Biochemist: The target is the protein translation factor SUI1 homolog from the TACK group of archaea: MSGELSSICGGLPPELCEQLAREQQIIKIKLEKRRYGREVTIIEGLDEREVNLKKLASELKSRLATGGTYKNGRIELQGDHRHRVKEILVEMGFPEENIIIVE

The starting design is a 69-residue minibinder: SEVERVARLKAFLDALAAYIAAFRRAGTGQNLRRARVLARIYRKLRRRYRRQKRRLSRRMRAAGLPPPQ

Folding the sequences together gives this model.
């Protein structure tokens, strides 16, 4: 899958490849309970090689006015922002049908 | 907005179509493989675009607005 996309991106502008990568990603958004009853929104399924997770995490933190981090293909955001994250990702070009909120 | 998202999807389709044609013209085995992969993705996205455009057109008519281009 990523090898197939990698093979065709050599002939394409970087912007088009980024859009193709977004069309290929299946994204899961889930809630984890942490110590002292805190909740964390977890975003999984993003390929670090194909999506700039640092920029994505920064944009989400800014729009949600919350703290968070990114590591190992996961973005963690303080609080329960599952539905708002889905809305933001759709606005950014991720297909709605590829975004799954885990209840 | 939905108008902007539909327009961006159209522009994306147009760009893909141009590169598919270019890879076919080049005709090497690698470029023909690239064209096949992109054509598959293009067809999926075109179906999505047609659905989204129809939905947008219905909403605009219900609101008394002219249809999207």
């Amino acid at each position: 899958m990523s090898g197939e996309l990698s093979s065709i991106c050599g002939g394409l502008p970087p912007e088009l490849c980024e859009q193709l990568a977004r069309e290929q990603q299946i994204i899961k958004i889930k809630l984890e309970k942490r110590r002292y009853g805190r909740e964390v929104t977890i975003i999984e399924g993003l390929d670090e090689r194909e999506v700039n997770l640092k920029k994505l995490a920064s944009e989400l933190k800014s729009r949600l006015a919350t703290g968070g981090t990114y590591k190992n293909g996961r973005i963690e955001l303080q609080g329960d922002h599952r539905h708002r994250v889905k809305e933001i990702l759709v606005e950014m070009g991720f297909p709605e049908e590829n975004i799954i909120i885990v209840e | 907005s939905e108008v902007e998202r539909v327009a961006r999807l159209k522009a994306f389709l147009d760009a893909l179509a141009a590169y598919i044609a270019a890879f076919r013209r080049a005709g090497t085995g690698q470029n023909l493989r690239r064209a096949r992969v992109l054509a598959r993705i293009y067809r999926k996205l075109r179906r999505r675009y047609r659905r989204q455009k129809r939905r947008l057109s219905r909403r605009m008519r219900a609101a008394g607005l002219p249809p999207p281009q």

What does the site look like?

Structural biologist: The target offers a hydrophobic patch of Ile8, Leu12, Pro13, Leu16 and Leu20, with the acidic Glu4, Glu23 and Glu97 around it. The binder covers it with two helices. Every structure and outcome here comes from comparing computed models, and none is measured.

Biochemist: Round 1 applies S1K/R34F to the starting design, our reference. How does it do?

Structural biologist: It is disfavored by the calculation. Arg34, in the binder's second helix, lies against target Ile8 and hydrogen-bonds to the backbone of target Ser7. Phenylalanine touches both but cannot donate that bond, and binder Phe23 and Leu38 lose some packing. Lys1, at the binder's tip, only grazes target Glu91. Either mutation could be responsible.

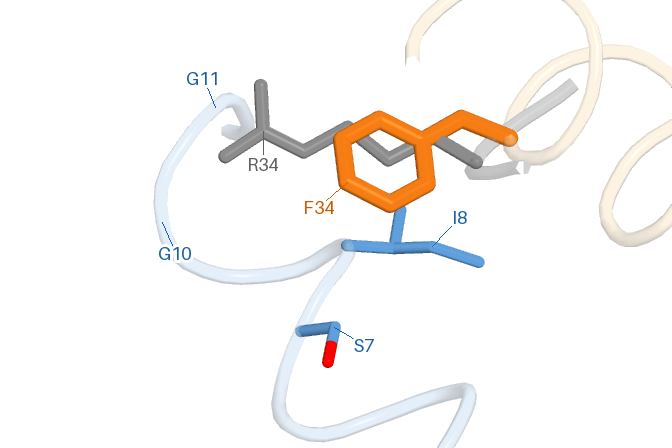
R34F beside target Ser7, Ile8, Gly10 and Gly11, with the old side chain gray, the new one orange and target residues blue. The close-ups each come from a single predicted structure, whose polar contacts are dashed; the text follows the consensus of the predictions, so the two can differ.

Biochemist: What about L16V/I41L in round 2, one mutation in each helix?

Structural biologist: The calculation favors the pair, which becomes the reference. Binder Leu16 rests on target Leu16 and Leu20, whereas the shorter valine just reaches the former. Binder position 41 trades packing against target Leu20 for light contact with target Ile8, Leu20 and Gln24. Binder Arg48 does gain packing against target Glu97, but the thinner contacts at the mutated positions don't explain the improvement.

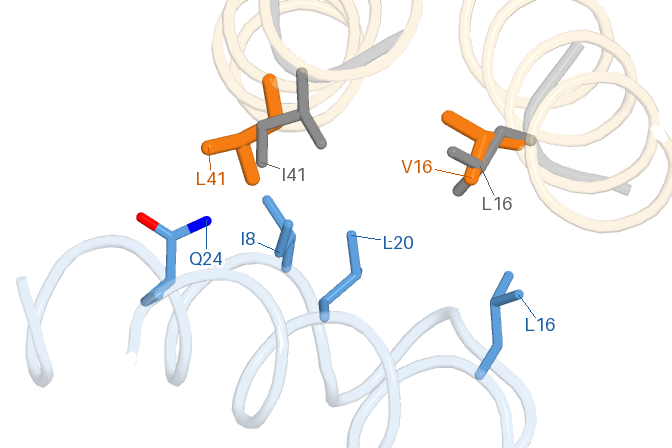
L16V and I41L with target Ile8, Leu16, Leu20 and Gln24.

Biochemist: And Y19I, in the first helix, for round 3?

Structural biologist: That is strongly disfavored. The ring of binder Tyr19 spans target Leu12, Pro13 and Leu16, where a loop meets a helix. Isoleucine keeps the leucines and misses the proline. Aromatic rings stack well on proline, so hydrophobicity alone is probably not enough here.

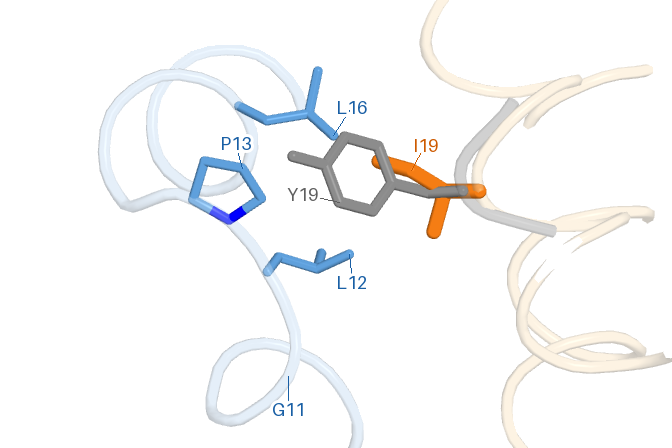
Y19I with target Gly11, Leu12, Pro13 and Leu16.

Biochemist: Round 4 is R34L/R40T, both in the second helix. What happens?

Structural biologist: The calculation disfavors it by a wide margin. Binder Leu34 still meets target Ile8 but has no hydrogen bond to target Ser7. Threonine gives up the salt bridge from binder Arg40 to target Glu4, and binder Phe23 comes away from target Gly11. Both polar links vanish together, so this round cannot apportion the cost.

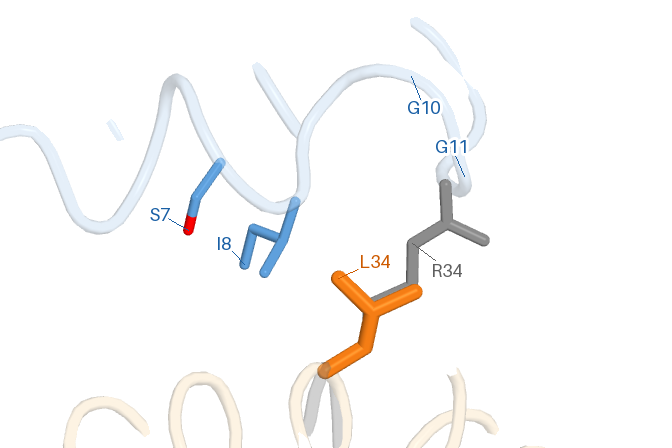
R34L with target Ser7, Ile8, Gly10 and Gly11.

Biochemist: How does R8K/R34L compare in round 5?

Structural biologist: It too is strongly disfavored. Lysine loses only a glancing contact between Arg8, in the binder's first helix, and target Glu91. The links to target Ser7 and Gly11 disappear as before. Suspicion falls on the shared R34L, although it is not isolated.

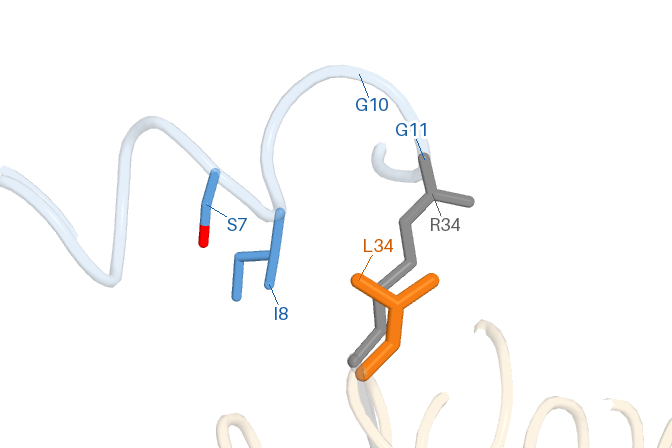
R34L in the R8K/R34L variant, near target Ser7, Ile8, Gly10 and Gly11.

Biochemist: What does F12Q/R34L do in round 6?

Structural biologist: It is heavily disfavored against the reference. Phe12, in the binder's first helix, nestles among target Leu16, Gln19, Leu20 and Glu23, while glutamine merely brushes Gln19. The binder shifts, placing its Leu34 against target Ile8, Gly11 and Leu12. Its second helix picks up leucine contacts, but its Tyr19, Phe23 and Val37 lose target Leu12, Gly11 and Glu4, respectively. Removing the ring may take away an anchor that sets the orientation.

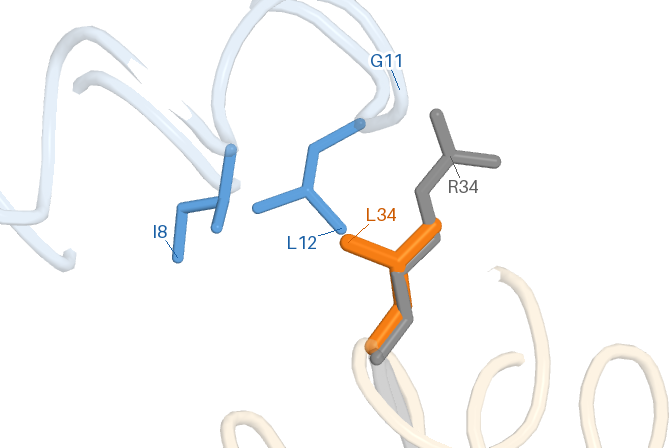
R34L with target Ile8, Gly11 and Leu12, the old binder laid onto the new pose.

Biochemist: Round 7 brings F12Y/R48Y. What is the result?

Structural biologist: The calculation strongly disfavors it. In the reference, binder Phe12 sits on the target helix, while Arg48, in the binder's second helix, forms a salt bridge with target Glu23 and leans on target Pro95 and Glu97. The mutations add a hydroxyl and remove a positive charge, but the variant cannot be placed reliably, so its contacts are unknown.

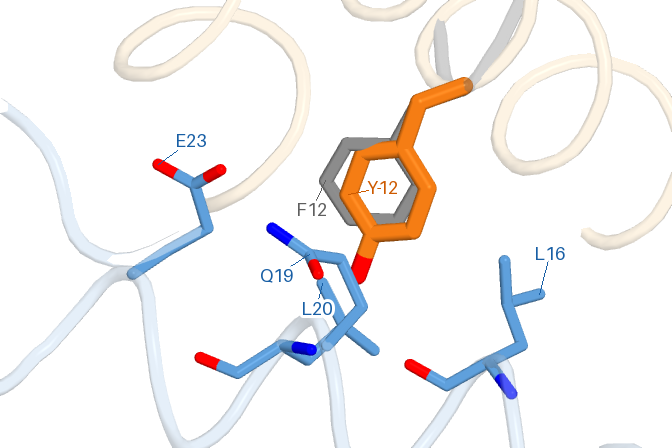
F12Y with target Leu16, Gln19, Leu20 and Glu23, the variant laid onto the earlier design's pose.

Biochemist: And round 8, with L9R in the first helix?

Structural biologist: It is strongly favored and becomes the reference. Binder Leu9 hardly reaches target Glu23, whereas arginine forms salt bridges with target Glu23 and Glu97. A long, positive side chain seems to suit this acidic edge. Binder Val16 also settles against target Leu16, and binder Arg48 hydrogen-bonds to the backbone of target Glu23, though binder Arg48 and Arg51 both lose contact with target Glu97.

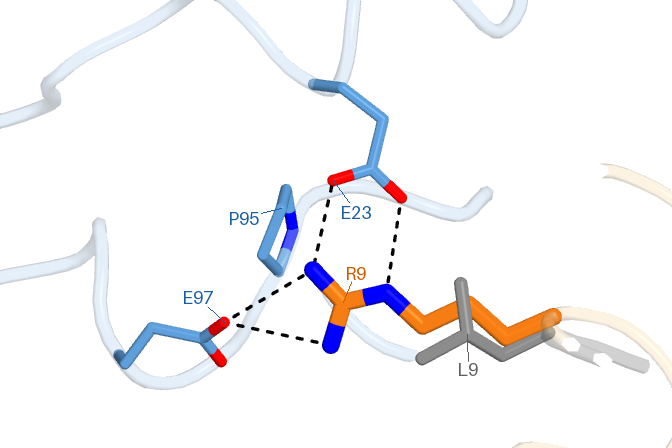
L9R with target Glu23, Pro95 and Glu97.

Biochemist: How does R5W/R48L fare in round 9?

Structural biologist: The pair is disfavored. Arg5, early in the binder's first helix, contacts target Val90, and tryptophan lies on target Pro95 instead. Binder Leu48 loses the backbone bond to target Glu23 and finds no stable partner. Removing two positive charges near an acidic surface may contribute.

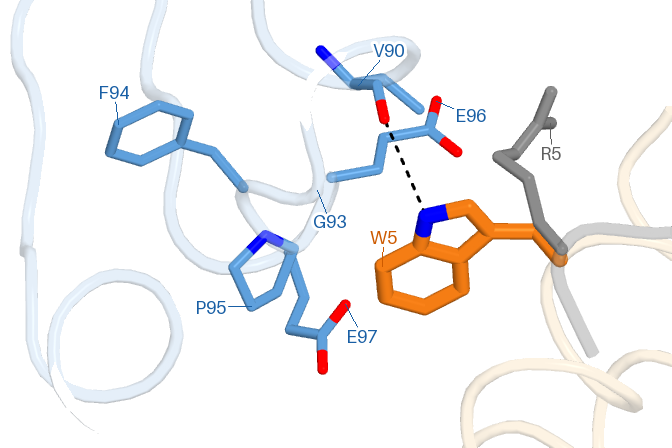
R5W with target Val90, Pro95 and neighboring residues.

Biochemist: What comes of F12N in round 10?

Structural biologist: The calculation disfavors it. Of the target residues beneath the phenylalanine ring, asparagine retains only Leu16. Neighboring contacts rearrange, and binder Arg8 gains a hydrogen bond to the backbone of target Glu91, but this apparently does not replace the ring's broad coverage.

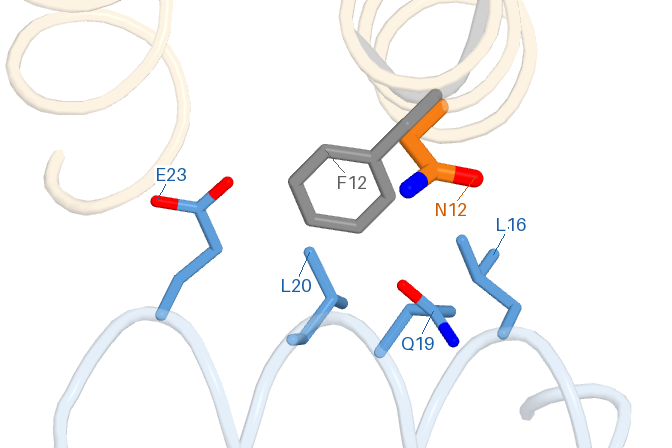
F12N with target Leu16, Gln19, Leu20 and Glu23.

Biochemist: Round 11 is R48S. Where does it land?

Structural biologist: It is favored, and is carried forward as the reference. Arginine's bond to the backbone of target Glu23 gives way to a serine hydrogen bond with target Glu97. Binder Arg51 regains its salt bridge to that glutamate as binder Arg9 loses its own. A small polar residue may relieve crowding among the arginines, enough to offset binder Glu2 now lying near the like-charged target Glu96.

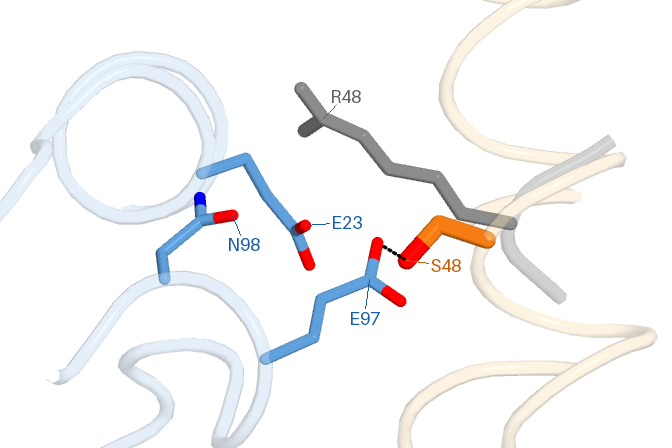
R48S with target Glu23, Glu97 and Asn98.

Biochemist: What about V37A, in the second helix, for round 12?

Structural biologist: The calculation is essentially indifferent, so the reference stays. Alanine touches target Glu4 and Ile8 just as valine does, suggesting that little bulk is needed. New contacts from binder Ala15 to target Leu16 and from binder Arg34 to target Gly10 bring no clear advantage.

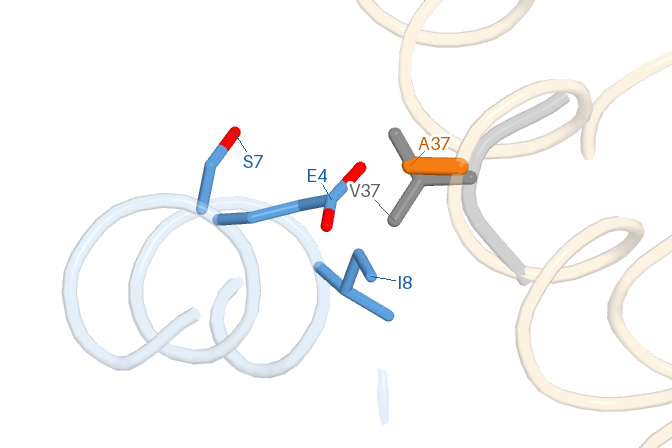
V37A with target Glu4, Ser7 and Ile8.

Biochemist: And F23W in round 13?

Structural biologist: It comes out about even and is not kept. Phe23, late in the binder's first helix, covers Gly11 and Leu12 in the target's loop. Tryptophan preserves that and extends to target Ile8, so the smaller ring may already supply what matters.

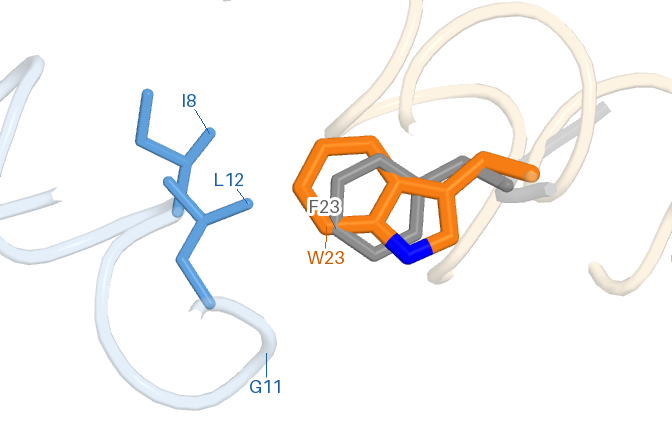
F23W with target Ile8, Gly11 and Leu12.

Biochemist: Round 14 combines R5E/F12R. How does that go?

Structural biologist: It is strongly disfavored by the calculation. No dependable arrangement emerges to compare with binder Arg5 on target Val90 and binder Phe12 on the target helix. Glutamate near an acidic region and arginine over leucines are both plausible liabilities, but their effects cannot be separated.

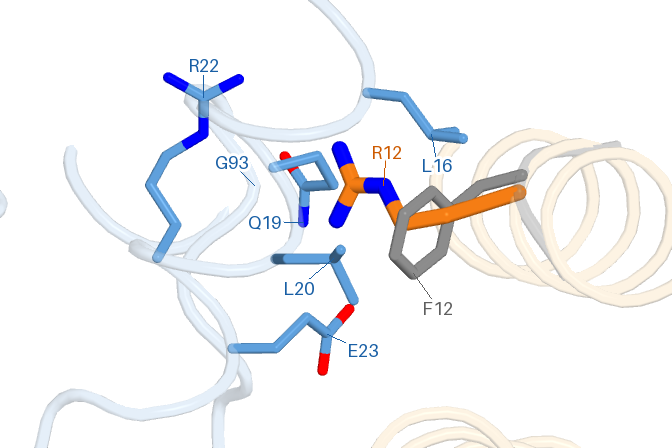
F12R with target Leu16, Gln19, Leu20, Arg22 and Glu23, the variant laid onto the earlier design's pose.

Biochemist: What does F23V do in round 15?

Structural biologist: It is disfavored. Valine loses the ring's hold on target Gly11 and Leu12, probably because it is too short. Binder Tyr19 gains a backbone hydrogen bond to target Gly11 but leaves target Leu16, and a new salt bridge from binder Arg5 to target Glu91 does not make up the difference.

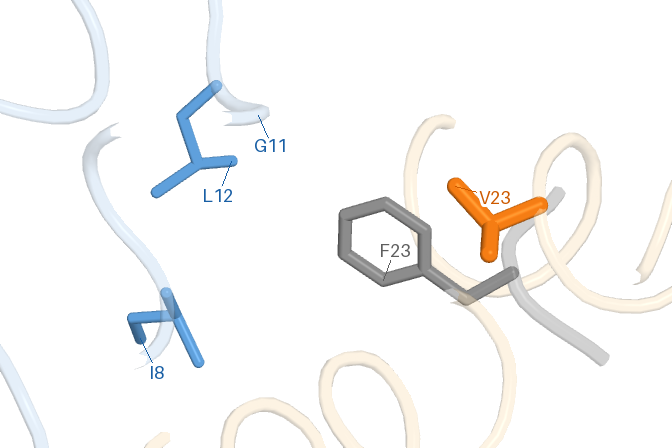
F23V with target Ile8, Gly11 and Leu12.

Biochemist: Round 16 repeats F12N, now with Ser48 in the binder. What is the outcome?

Structural biologist: Again the calculation disfavors it. This time asparagine contacts target Leu16 and Gln19 and hydrogen-bonds to target Gln19 and Glu23. It still misses target Leu20, which gains binder Val16 as a partner but loses binder Leu38. Polar bonds, which compete with water, seem a poor exchange for the ring's packing.

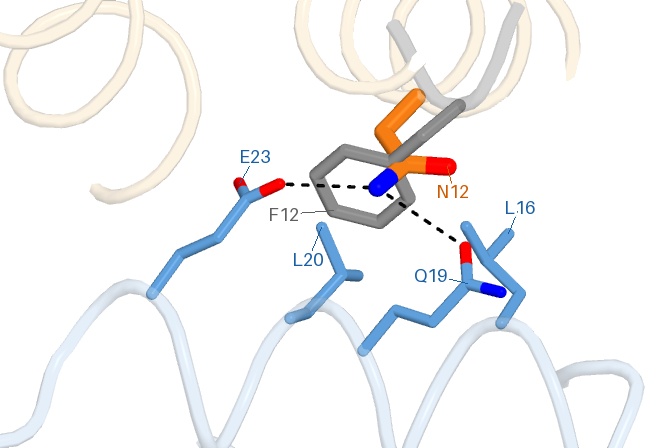
F12N in the Ser48 binder, with target Leu16, Gln19, Leu20 and Glu23.

Biochemist: How about R40N in round 17?

Structural biologist: It is neither favored nor disfavored, and the reference stands. The salt bridge to target Glu4 disappears with nothing in its place, so it looks dispensable. That points further toward R34L as the cost in round 4, although threonine and asparagine need not behave alike.

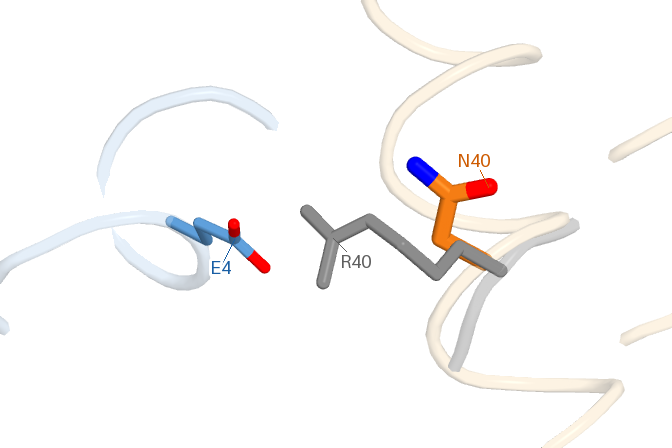
R40N with target Glu4.

Biochemist: And V37I in round 18?

Structural biologist: The calculation shows no real preference, so valine stays. Isoleucine meets the same target Glu4 and Ile8. Binder Arg33 adds a hydrogen bond to target Ser7, and binder Arg55 a salt bridge to target Glu97, without evident benefit.

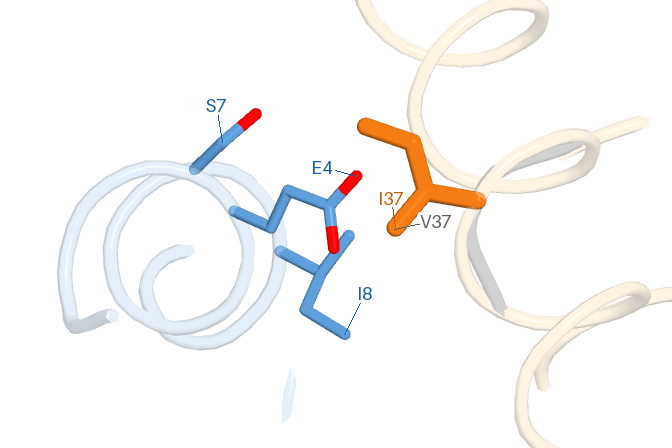
V37I with target Glu4, Ser7 and Ile8.

Biochemist: Round 19 is F12Y on its own. What happens?

Structural biologist: It is disfavored by the calculation. Tyrosine keeps phenylalanine's contacts with target Leu16, Gln19, Leu20 and Glu23, and adds a hydrogen bond to that leucine backbone at position 20. The contacts don't explain the decline, though partly burying a hydroxyl may cost more than the bond returns.

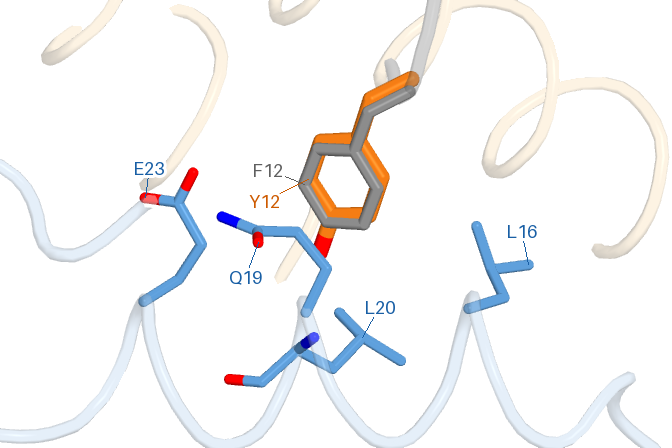
F12Y with target Leu16, Gln19, Leu20 and Glu23.

Biochemist: Which design ranks highest overall?

Structural biologist: The round 11 design, carrying L9R/L16V/I41L/R48S, is strongly favored over the start and has a confidently predicted interface. Its sequence is: SEVERVARRKAFLDAVAAYIAAFRRAGTGQNLRRARVLARLYRKLRRSYRRQKRRLSRRMRAAGLPPPQ

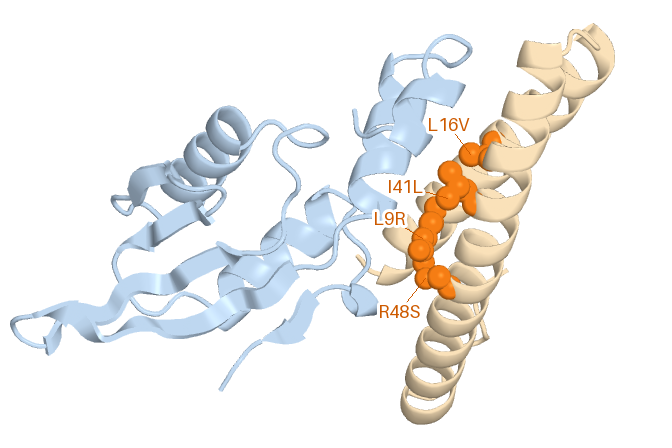
The whole final complex, with the target pale blue, the binder pale orange and side chains that differ from the start as orange spheres.

Biochemist: So what does this target want from a binder?

Structural biologist: The predictions favor an aromatic row along the binder's first helix: phenylalanine at 12 over target Leu16 and Leu20, tyrosine at 19 against target Pro13, and phenylalanine or tryptophan at 23 on the target's loop. Valine at binder position 16 and leucine at 41 are favored as a pair. Toward target Glu23 and Glu97, they favor arginine at binder position 9 and serine at 48, with binder Arg51 and Arg55 bridging to target Glu97 and Glu96.

Binder Arg34, beside target Ile8, appears worth keeping, although its replacements always come with another mutation. Binder position 37 accepts alanine, valine or isoleucine, and position 40 tolerates asparagine. The predictions argue against swapping the rings at binder positions 19 and 23 for smaller branched side chains, and against polar groups at 12, even when they add hydrogen bonds.